A tyrosine stands on the β-sheet of the ribonuclease P protein component from Phascolarctobacterium faecium, with small hydrophobic side chains nearby and lysines and arginines around the edge. An 84-residue minibinder is modelled against this face.

Target: MVYTTGRSVVDSLSVLYVLPLDAEGPKIGFAVGKKIGNAVVRNRVKRMMREVFRHHKSELLTNVQLIWVARKKLAAADLKTYDRVFMRLAKRAALLK

Starting binder: GIIEELEEAYERGDVEEVVDLAYEFLEEYFISEEFSPEERRIYVGILRLLYEALANDDGGRPDMDDDGMRELISRVRRMERLVQ

This is the structural model for those sequences.
């Protein structure tokens, strides 16, 4: 039942999917589609997303698993923007301790 | 379409491409719409498979076995039929 109640929060730059986790978390996956750019660009985006999560992991609830999906406009953004977007979506999804 | 691309990536063993294609499918489809109970169940199942592949990756590369990829493609195919 838990997995059938998954939810998402969305803005113009990215999507954050939230699912319950029956284990120690939080856990996260990063998704960057081919429309975002070539492999170099996509790897940079994933690295930026991972850095932001690493910085904020301890502030998040532990009973969740997340998928953070890049939208096209996020590709060119600086790290401050990645940080801002993640935290805004996390607040909207009630993920902060 | 997307199913053929998924099958080709699967045949190459390109797990990252399979995962990325699945997310492109979800992103193009998922825009502010409510799903029926059946659609939501399939969509959440796709998300669960993708989470397992991505969250278990310690180097940023997804990890999914053959069974996982076949199930993912099957769910994308079913979802595509429902939304057509």
């Amino acid at each position: 039942m838990v997995y059938t109640t998954g939810r998402s929060v969305v803005d113009s730059l990215s999507v954050l999917y939230v699912l319950p986790l029956d284990a120690e978390g939080p856990k996260i996956g990063f998704a960057v589609g081919k429309k975002i750019g070539n492999a170099v660009v996509r790897n940079r985006v994933k690295r930026m997303m991972r850095e932001v999560f690493r910085h904020h992991k301890s502030e998040l609830l532990t009973n969740v698993q997340l998928i953070w999906v890049a939208r096209k406009k996020l590709a060119a953004a600086d790290l401050k923007t990645y940080d801002r977007v993640f935290m805004r979506l996390a607040k909207r999804a009630a993920l902060l301790k | 379409g997307i199913i053929e691309e998924l099958e080709e990536a699967y045949e190459r063993g390109d797990v990252e491409e399979v995962v990325d294609l699945a997310y492109e499918f979800l992103e193009e489809y998922f825009i502010s719409e409510e799903f029926s109970p059946e659609e939501r169940r399939i969509y959440v199942g796709i998300l669960r498979l993708l989470y397992e592949a991505l969250a278990n990756d310690d180097g940023g590369r997804p990890d999914m076995d053959d069974d996982g990829m076949r199930e993912l493609i099957s769910r994308v195919r079913r979802m595509e039929r429902l939304v057509q």

The structures are computed, as is every verdict on whether binding rises, falls or holds; nothing is measured. The binder's second and third helices lie across the sheet, near the target's Y17, L19 and I67. Mutations always belong to the binder, and each design is made from the best so far, called the parent.

## Design 1

Q: Binder V15, in helix 2, has no lasting contact. In helix 3, R40 hydrogen-bonds to the target's G6 backbone, and Y43 both rests against and hydrogen-bonds to target Y17. Is V15A+R40Q+Y43F a good or bad idea for predicted binding?

A: A good idea: predicted affinity rises, and this becomes the parent. F43 lies against target G6 and Y17, Q40 grazes target T5 and G6, and A15 stays uninvolved. The tyrosine hydroxyl seems dispensable, though no single mutation can claim the gain.

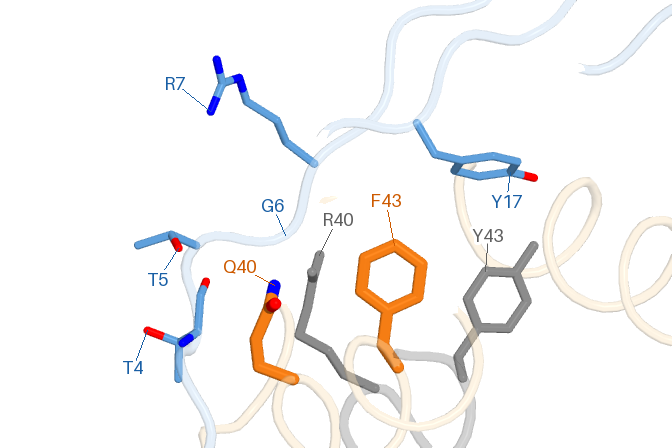
R40Q and Y43F near target T5, G6 and Y17, with old side chains gray, new ones orange and target residues blue. In every panel, a dashed line is a polar contact in that particular model; the text follows the consensus of the predictions, so the two can differ.

## Design 2

Q: L54, in helix 3, touches target A31. Would ordering L54F give a better predicted binder?

A: No, a worse one is predicted. The ring meets target G29 instead, while binder L26 loses target Y17 and binder Y51 loses target G29. The larger side chain probably disturbs how the helices sit.

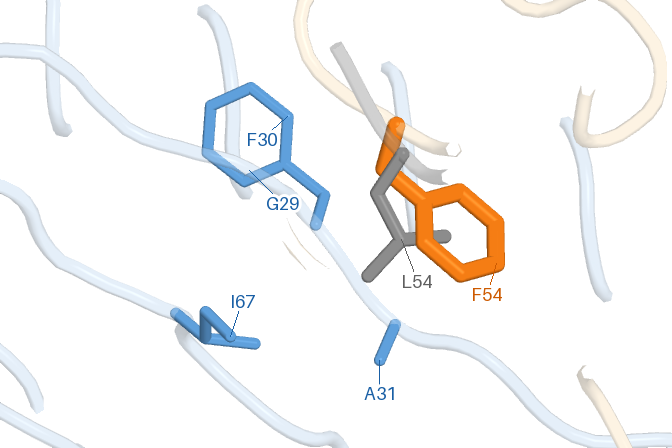
L54F beside target G29, F30 and A31.

## Design 3

Q: E33 sits in a loop, with no persistent target contact. Does E33R weaken or strengthen the modelled association?

A: It strengthens it in the model and is kept. R33 makes no lasting contact either, but nearby binder I31 now reaches target V10 and V15. The effect may be indirect, through the loop's shape.

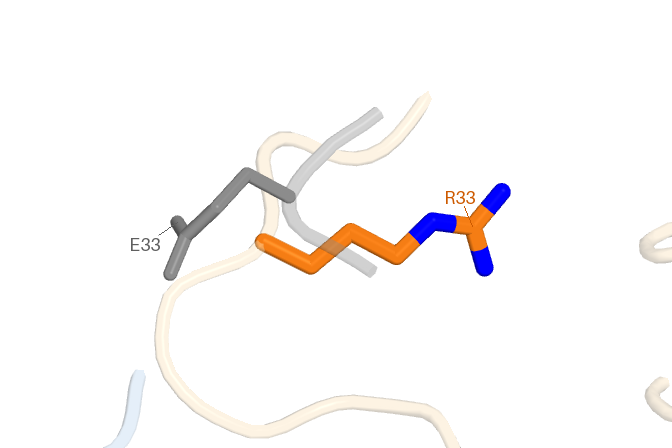
E33R, with no target residue near enough to draw.

## Design 4

Q: F30, in helix 2, only brushes target S8. Is F30V a good or bad idea?

A: A good idea: computed affinity rises, giving a new parent. V30 has no regular partner on the target, so the contacts do not explain the gain.

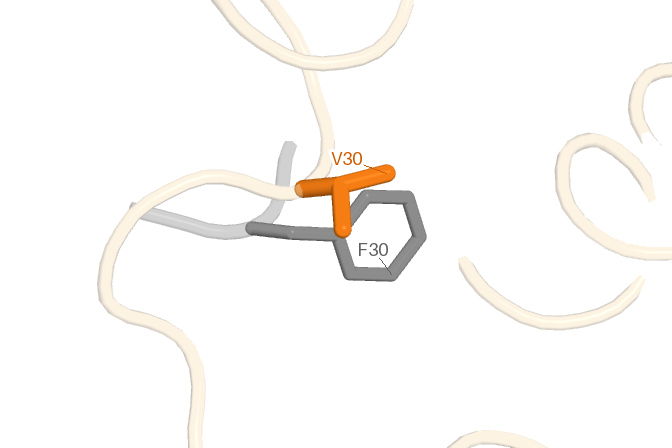
F30V, with no target residue close enough to show.

## Design 5

Q: Along helix 2, E16 touches target K34 and E17 grazes it, L26 rests on target Y17, and E27 forms a salt bridge with target R71. Would E16D+E17F+L26I+E27D make a better predicted binder?

A: No, a far worse one is predicted, with no reliable placement on the target. Shorter acids may fall short of their basic partners, and isoleucine may fit the tyrosine poorly, but these effects cannot be separated.

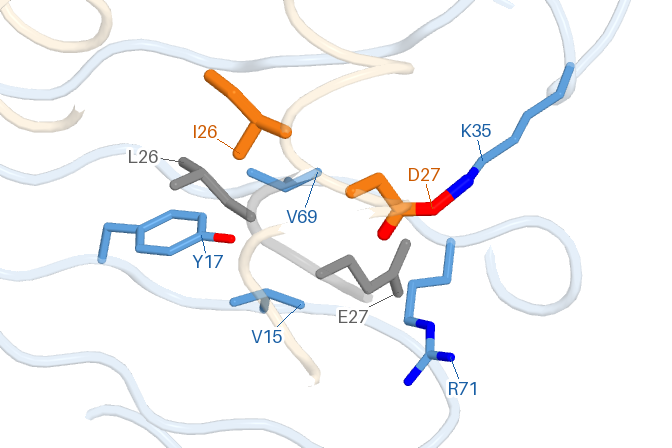
E27D and L26I near target Y17, V69 and R71.

## Design 6

Q: Loop residue I31 touches target V10 and V15. In helix 3, V44 meets target L19, and Y51 lies against target I28, G29, Q65 and I67. Does I31V+V44T+Y51F weaken or strengthen the modelled association?

A: It weakens it in the model. V31 trades target V15 for Y17, T44 hydrogen-bonds to the target's G6 backbone, and F51 lies along target K27, I28 and Q65 to I67. Binder R48 loses its hydrogen bond to target Q65. Trimming I31 may cost useful hydrophobic contact, but it is not tested alone.

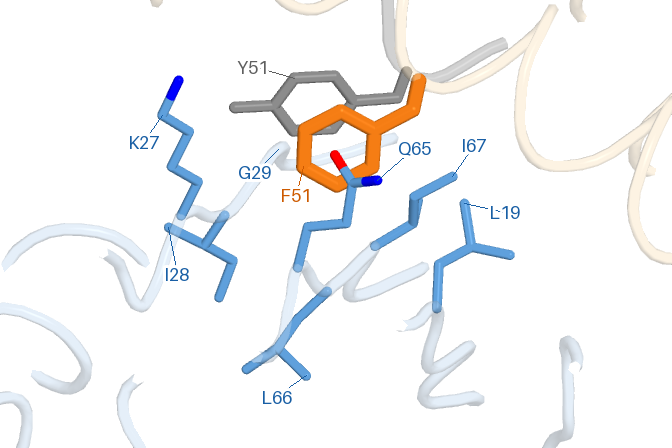
Y51F among target K27, I28, Q65 and I67.

## Design 7

Q: In the loop, I31 contacts target V10 and V15, and S32 makes a backbone hydrogen bond to target S8. In helix 3, R48 hydrogen-bonds to target Q65 and the P20 backbone, and L54 touches target G29 and A31. Is I31T+S32D+R48H+L54Y a good or bad idea?

A: A bad idea: predicted binding drops sharply. T31 keeps only target V10, D32 and H48 lose the hydrogen bonds, and Y54 meets target F30 and A31. The result fits a poor tolerance for rings at binder position 54, though the other losses may matter too.

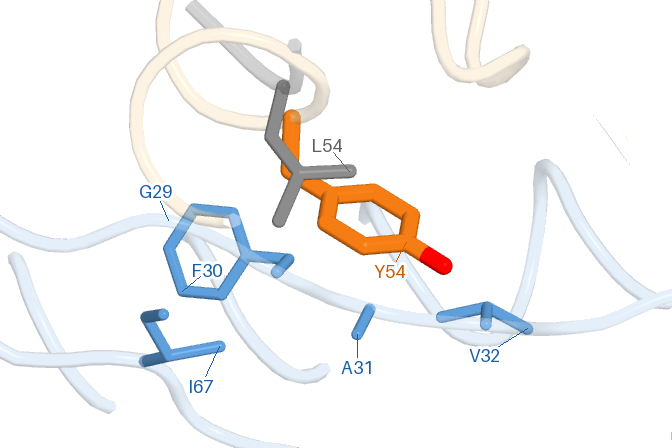
L54Y beside target G29, F30 and A31.

## Design 8

Q: Binder E17 grazes target K34, L50 in helix 3 grazes target I67, and R48 bonds to target P20 and Q65. Would ordering E17L+R48M+L50M give a better predicted binder?

A: No, the prediction is much worse, and the model finds no convincing complex. Methionine cannot replace arginine's hydrogen bonds, which is one possible cause among the three mutations.

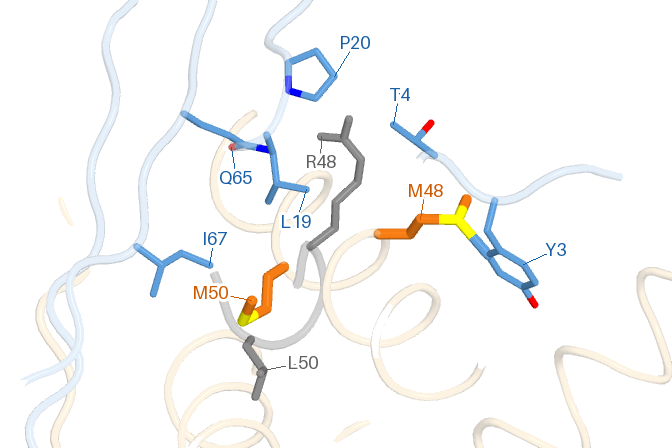
R48M and L50M near target P20, Q65 and I67.

## Design 9

Q: D57, in the loop after helix 3, forms a salt bridge with target K46. Does D57M weaken or strengthen the modelled association?

A: It greatly weakens it in the model. M57 only skims the lysine, and distant contacts go too, including binder F43 with target R7. Losing the charge pair may contribute, but so may placing a long, greasy side chain in this loop.

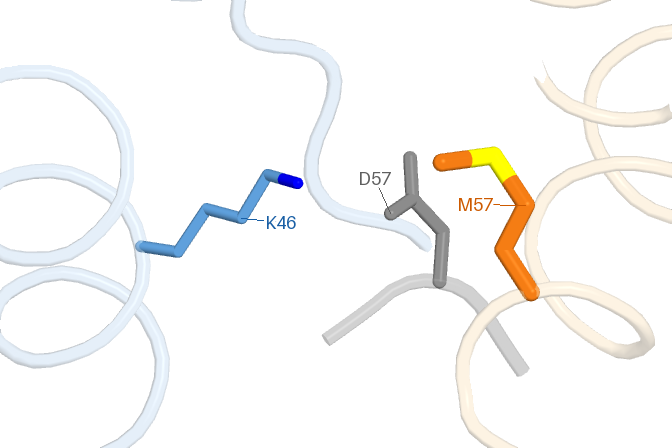
D57M next to target K46.

## Design 10

Q: Y23, in helix 2, covers target Y17, A31, I67 and V69. Binder L26 and L47 also touch target Y17, with L47 reaching L19, while Q40 meets target T5 and bonds to the G6 backbone. Is Y23F+L26Y+Q40H+L47I a good or bad idea?

A: A bad idea: computed binding falls steeply, leaving no trustworthy arrangement. Reshaping so many neighbours of the target's tyrosine at once probably spoils the fit.

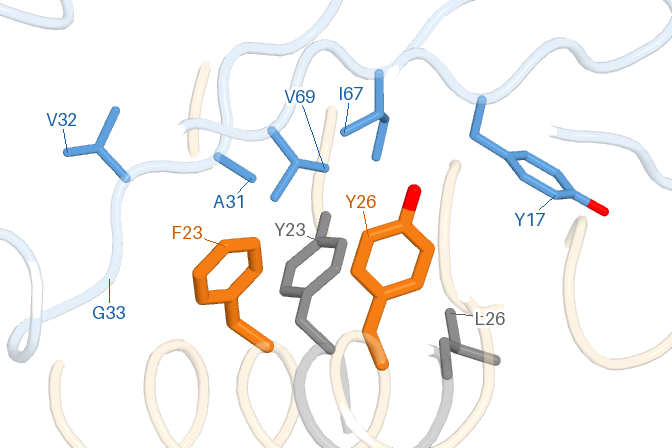
Y23F and L26Y near target Y17, A31, I67 and V69.

## Design 11

Q: F43 lies against target G6, R7 and Y17. Would ordering F43S give a better predicted binder?

A: No, a far worse one is predicted, and it cannot be placed with confidence. Both tyrosine and phenylalanine are accommodated here, so the ring's broad surface is probably what serine fails to supply.

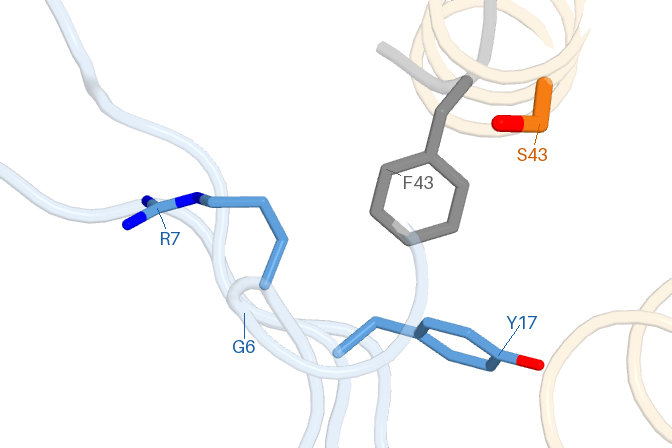
F43S beside target G6, R7 and Y17.

## Design 12

Q: Binder Y23 spans target Y17, A31, I67 and V69, L47 touches target Y17 and L19, and L50 brushes target I67. Does Y23Q+L47R+L50N weaken or strengthen the modelled association?

A: It weakens it severely in the model, and the binder moves. Q23 keeps only target A31 and V69, R47 bonds to the target's Y3 backbone, and N50 loses touch. New salt bridges from binder E16 and D20 to target K46 apparently cannot offset putting polar groups on a hydrophobic patch.

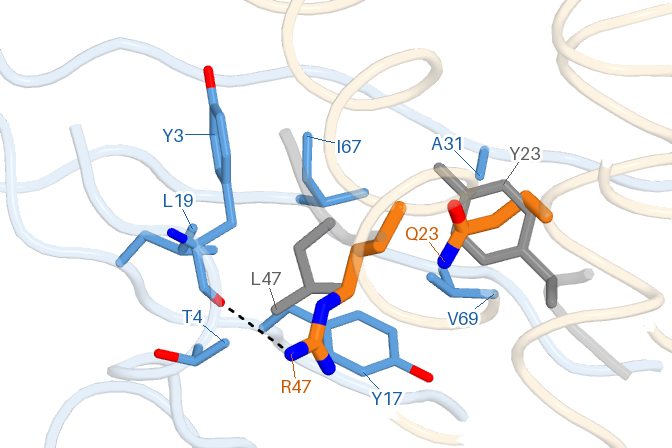
Y23Q and L47R near target Y3, Y17, L19 and V69.

## Design 13

Q: L47 nestles against target Y17 and L19. Is L47E a good or bad idea?

A: A bad idea: predicted binding plunges. E47 keeps target L19 but loses Y17, and the binder settles differently, with Q40 and F43 both leaving target G6. Since arginine also appears in a poor design, this spot likely disfavors charge of either sign.

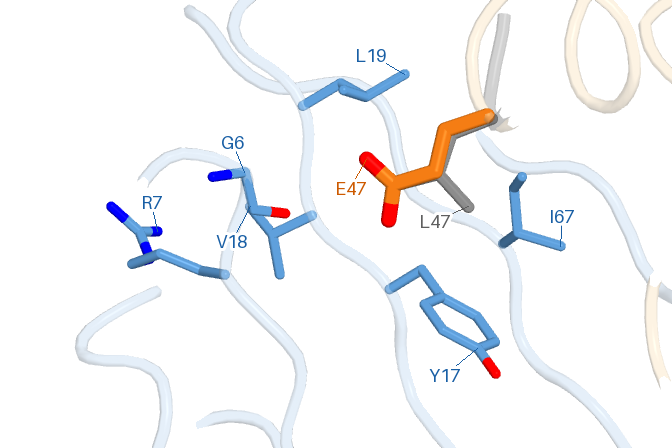
L47E among target Y17, L19 and I67.

## Design 14

Q: E24, in helix 2, pairs with target K35, and D57 with target K46. Y51 rests on target I28, G29, Q65 and I67, while loop residue A55 has no regular partner. Would E24Q+Y51F+A55Q+D57A make a better predicted binder?

A: No, a roughly equivalent one is predicted, so the parent stays. Both salt bridges go, but Q55 bonds to the target's I28 backbone, binder E27 picks up target K35, and the binder's G60 backbone bonds to target K46. F51 swaps target G29 for K27. The new bonds may compensate; evidently the D57 salt bridge is not indispensable, so its loss may not fully explain D57M.

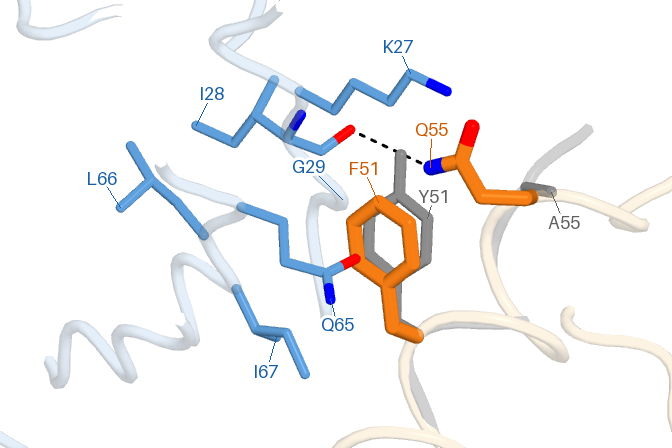
Y51F and A55Q near target K27, I28, Q65 and I67.

## Design 15

Q: Y51 contacts target I28, G29, Q65 and I67. Does Y51F alone weaken or strengthen the modelled association?

A: It does neither appreciably in the model, and is not adopted. F51 covers much the same ground, again exchanging target G29 for K27. The hydroxyl appears to add little.

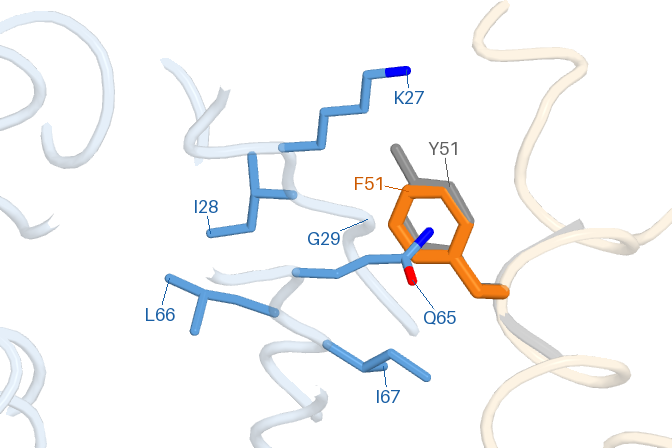
Y51F against target K27, I28, Q65 and I67.

## Design 16

Q: Binder Y23 covers target Y17, A31, I67 and V69, while Y29, also in helix 2, has no lasting contact. V44 touches target L19, and Y51 the patch around target I28 and I67. Is Y23L+Y29H+V44T+Y51F a good or bad idea?

A: A good idea: predicted affinity rises, and this becomes the parent. L23 touches the sheet only lightly, H29 stays uninvolved, T44 bonds to the target's G6 backbone, and F51 adds target K27 and L66. Binder I31 gains target Y17 and L47 gains target G6, although R48 loses target Q65.

V44T+Y51F also appears in design 6, so the opposite outcomes point to Y23L, Y29H or retaining I31. A smaller residue at binder position 23 may let its neighbours settle closer, but that is not isolated.

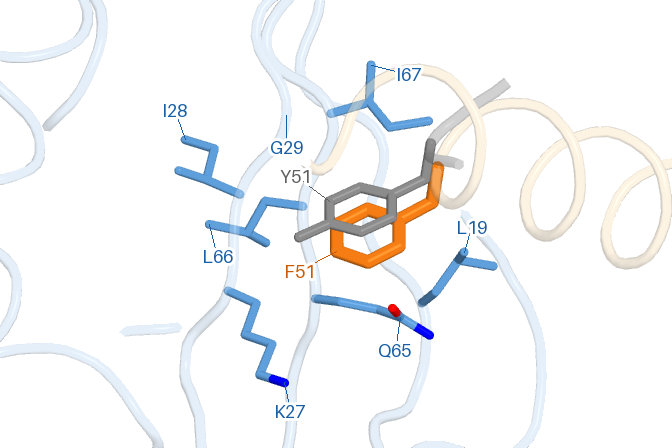
Y51F beside target K27, I28, L66 and I67.

## Design 17

Q: L26 rests against target Y17. Would ordering L26Y give a better predicted binder?

A: No, a much worse one is predicted. Y26 still touches that tyrosine, but binder I31 no longer does, E27 stops lying against target R71, and Q40 loses its bond to target G6. The bulkier ring probably wedges the surfaces apart.

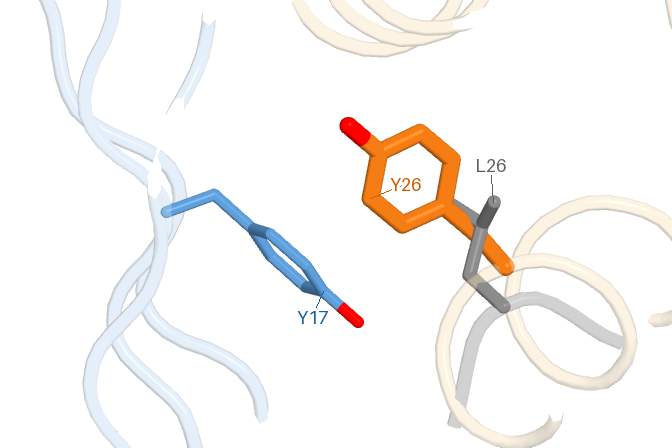
L26Y next to target Y17.

## Design 18

Q: L6, in helix 1, and loop residues S32 and D63 have no persistent target contacts in this parent. Does L6M+S32G+D63P weaken or strengthen the modelled association?

A: Neither: predicted binding is about level, and the parent stays. None of the new residues engages the target. Binder E27 gains a salt bridge with target K35 while L54 loses target I67, small changes that may cancel.

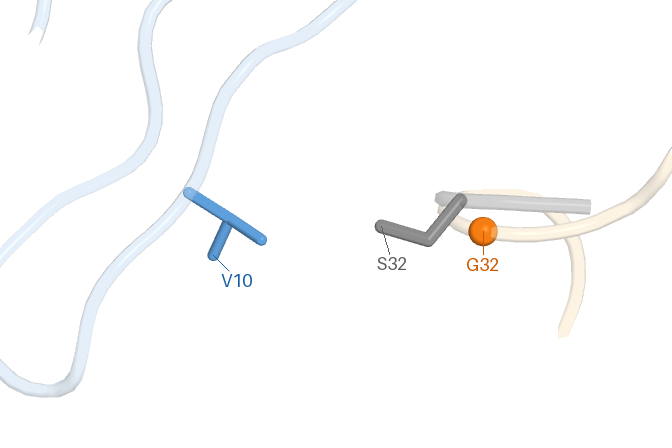
S32G near target V10.

## What the predictions favor

The best overall is design 16, which carries V15A+Y23L+Y29H+F30V+E33R+R40Q+Y43F+V44T+Y51F. It is predicted to bind far better than the start, with a confidently modelled interface.

Final binder: GIIEELEEAYERGDAEEVVDLALEFLEEHVISREFSPEEQRIFTGILRLLFEALANDDGGRPDMDDDGMRELISRVRRMERLVQ

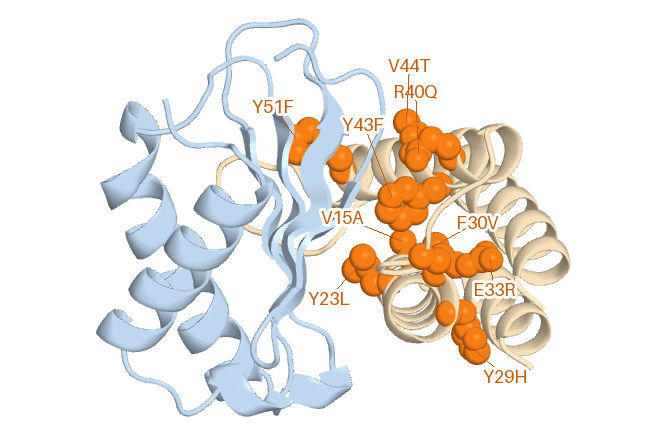
The final complex, with the target pale blue, the binder pale orange and side chains that differ from the start as orange spheres.

The predictions favor a close hydrophobic fit around target Y17: an aromatic ring at binder position 43, leucines at 26 and 47, and probably isoleucine at 31, which also reaches target V10 and V15. Near target I67, they favor leucine at binder position 54 and accept tyrosine or phenylalanine at 51. Position 23 does not need a ring.

Polar groups suit the rim. Binder Q40 and T44 bond to the target's G6 backbone, E24 and E27 pair with target K35 and R71, and the backbone of binder G59 and G60 meets target K46. Some of these rim contacts appear replaceable.

The predictions argue against rings at binder positions 26 and 54, serine at 43, charge at 47 and methionine at 57.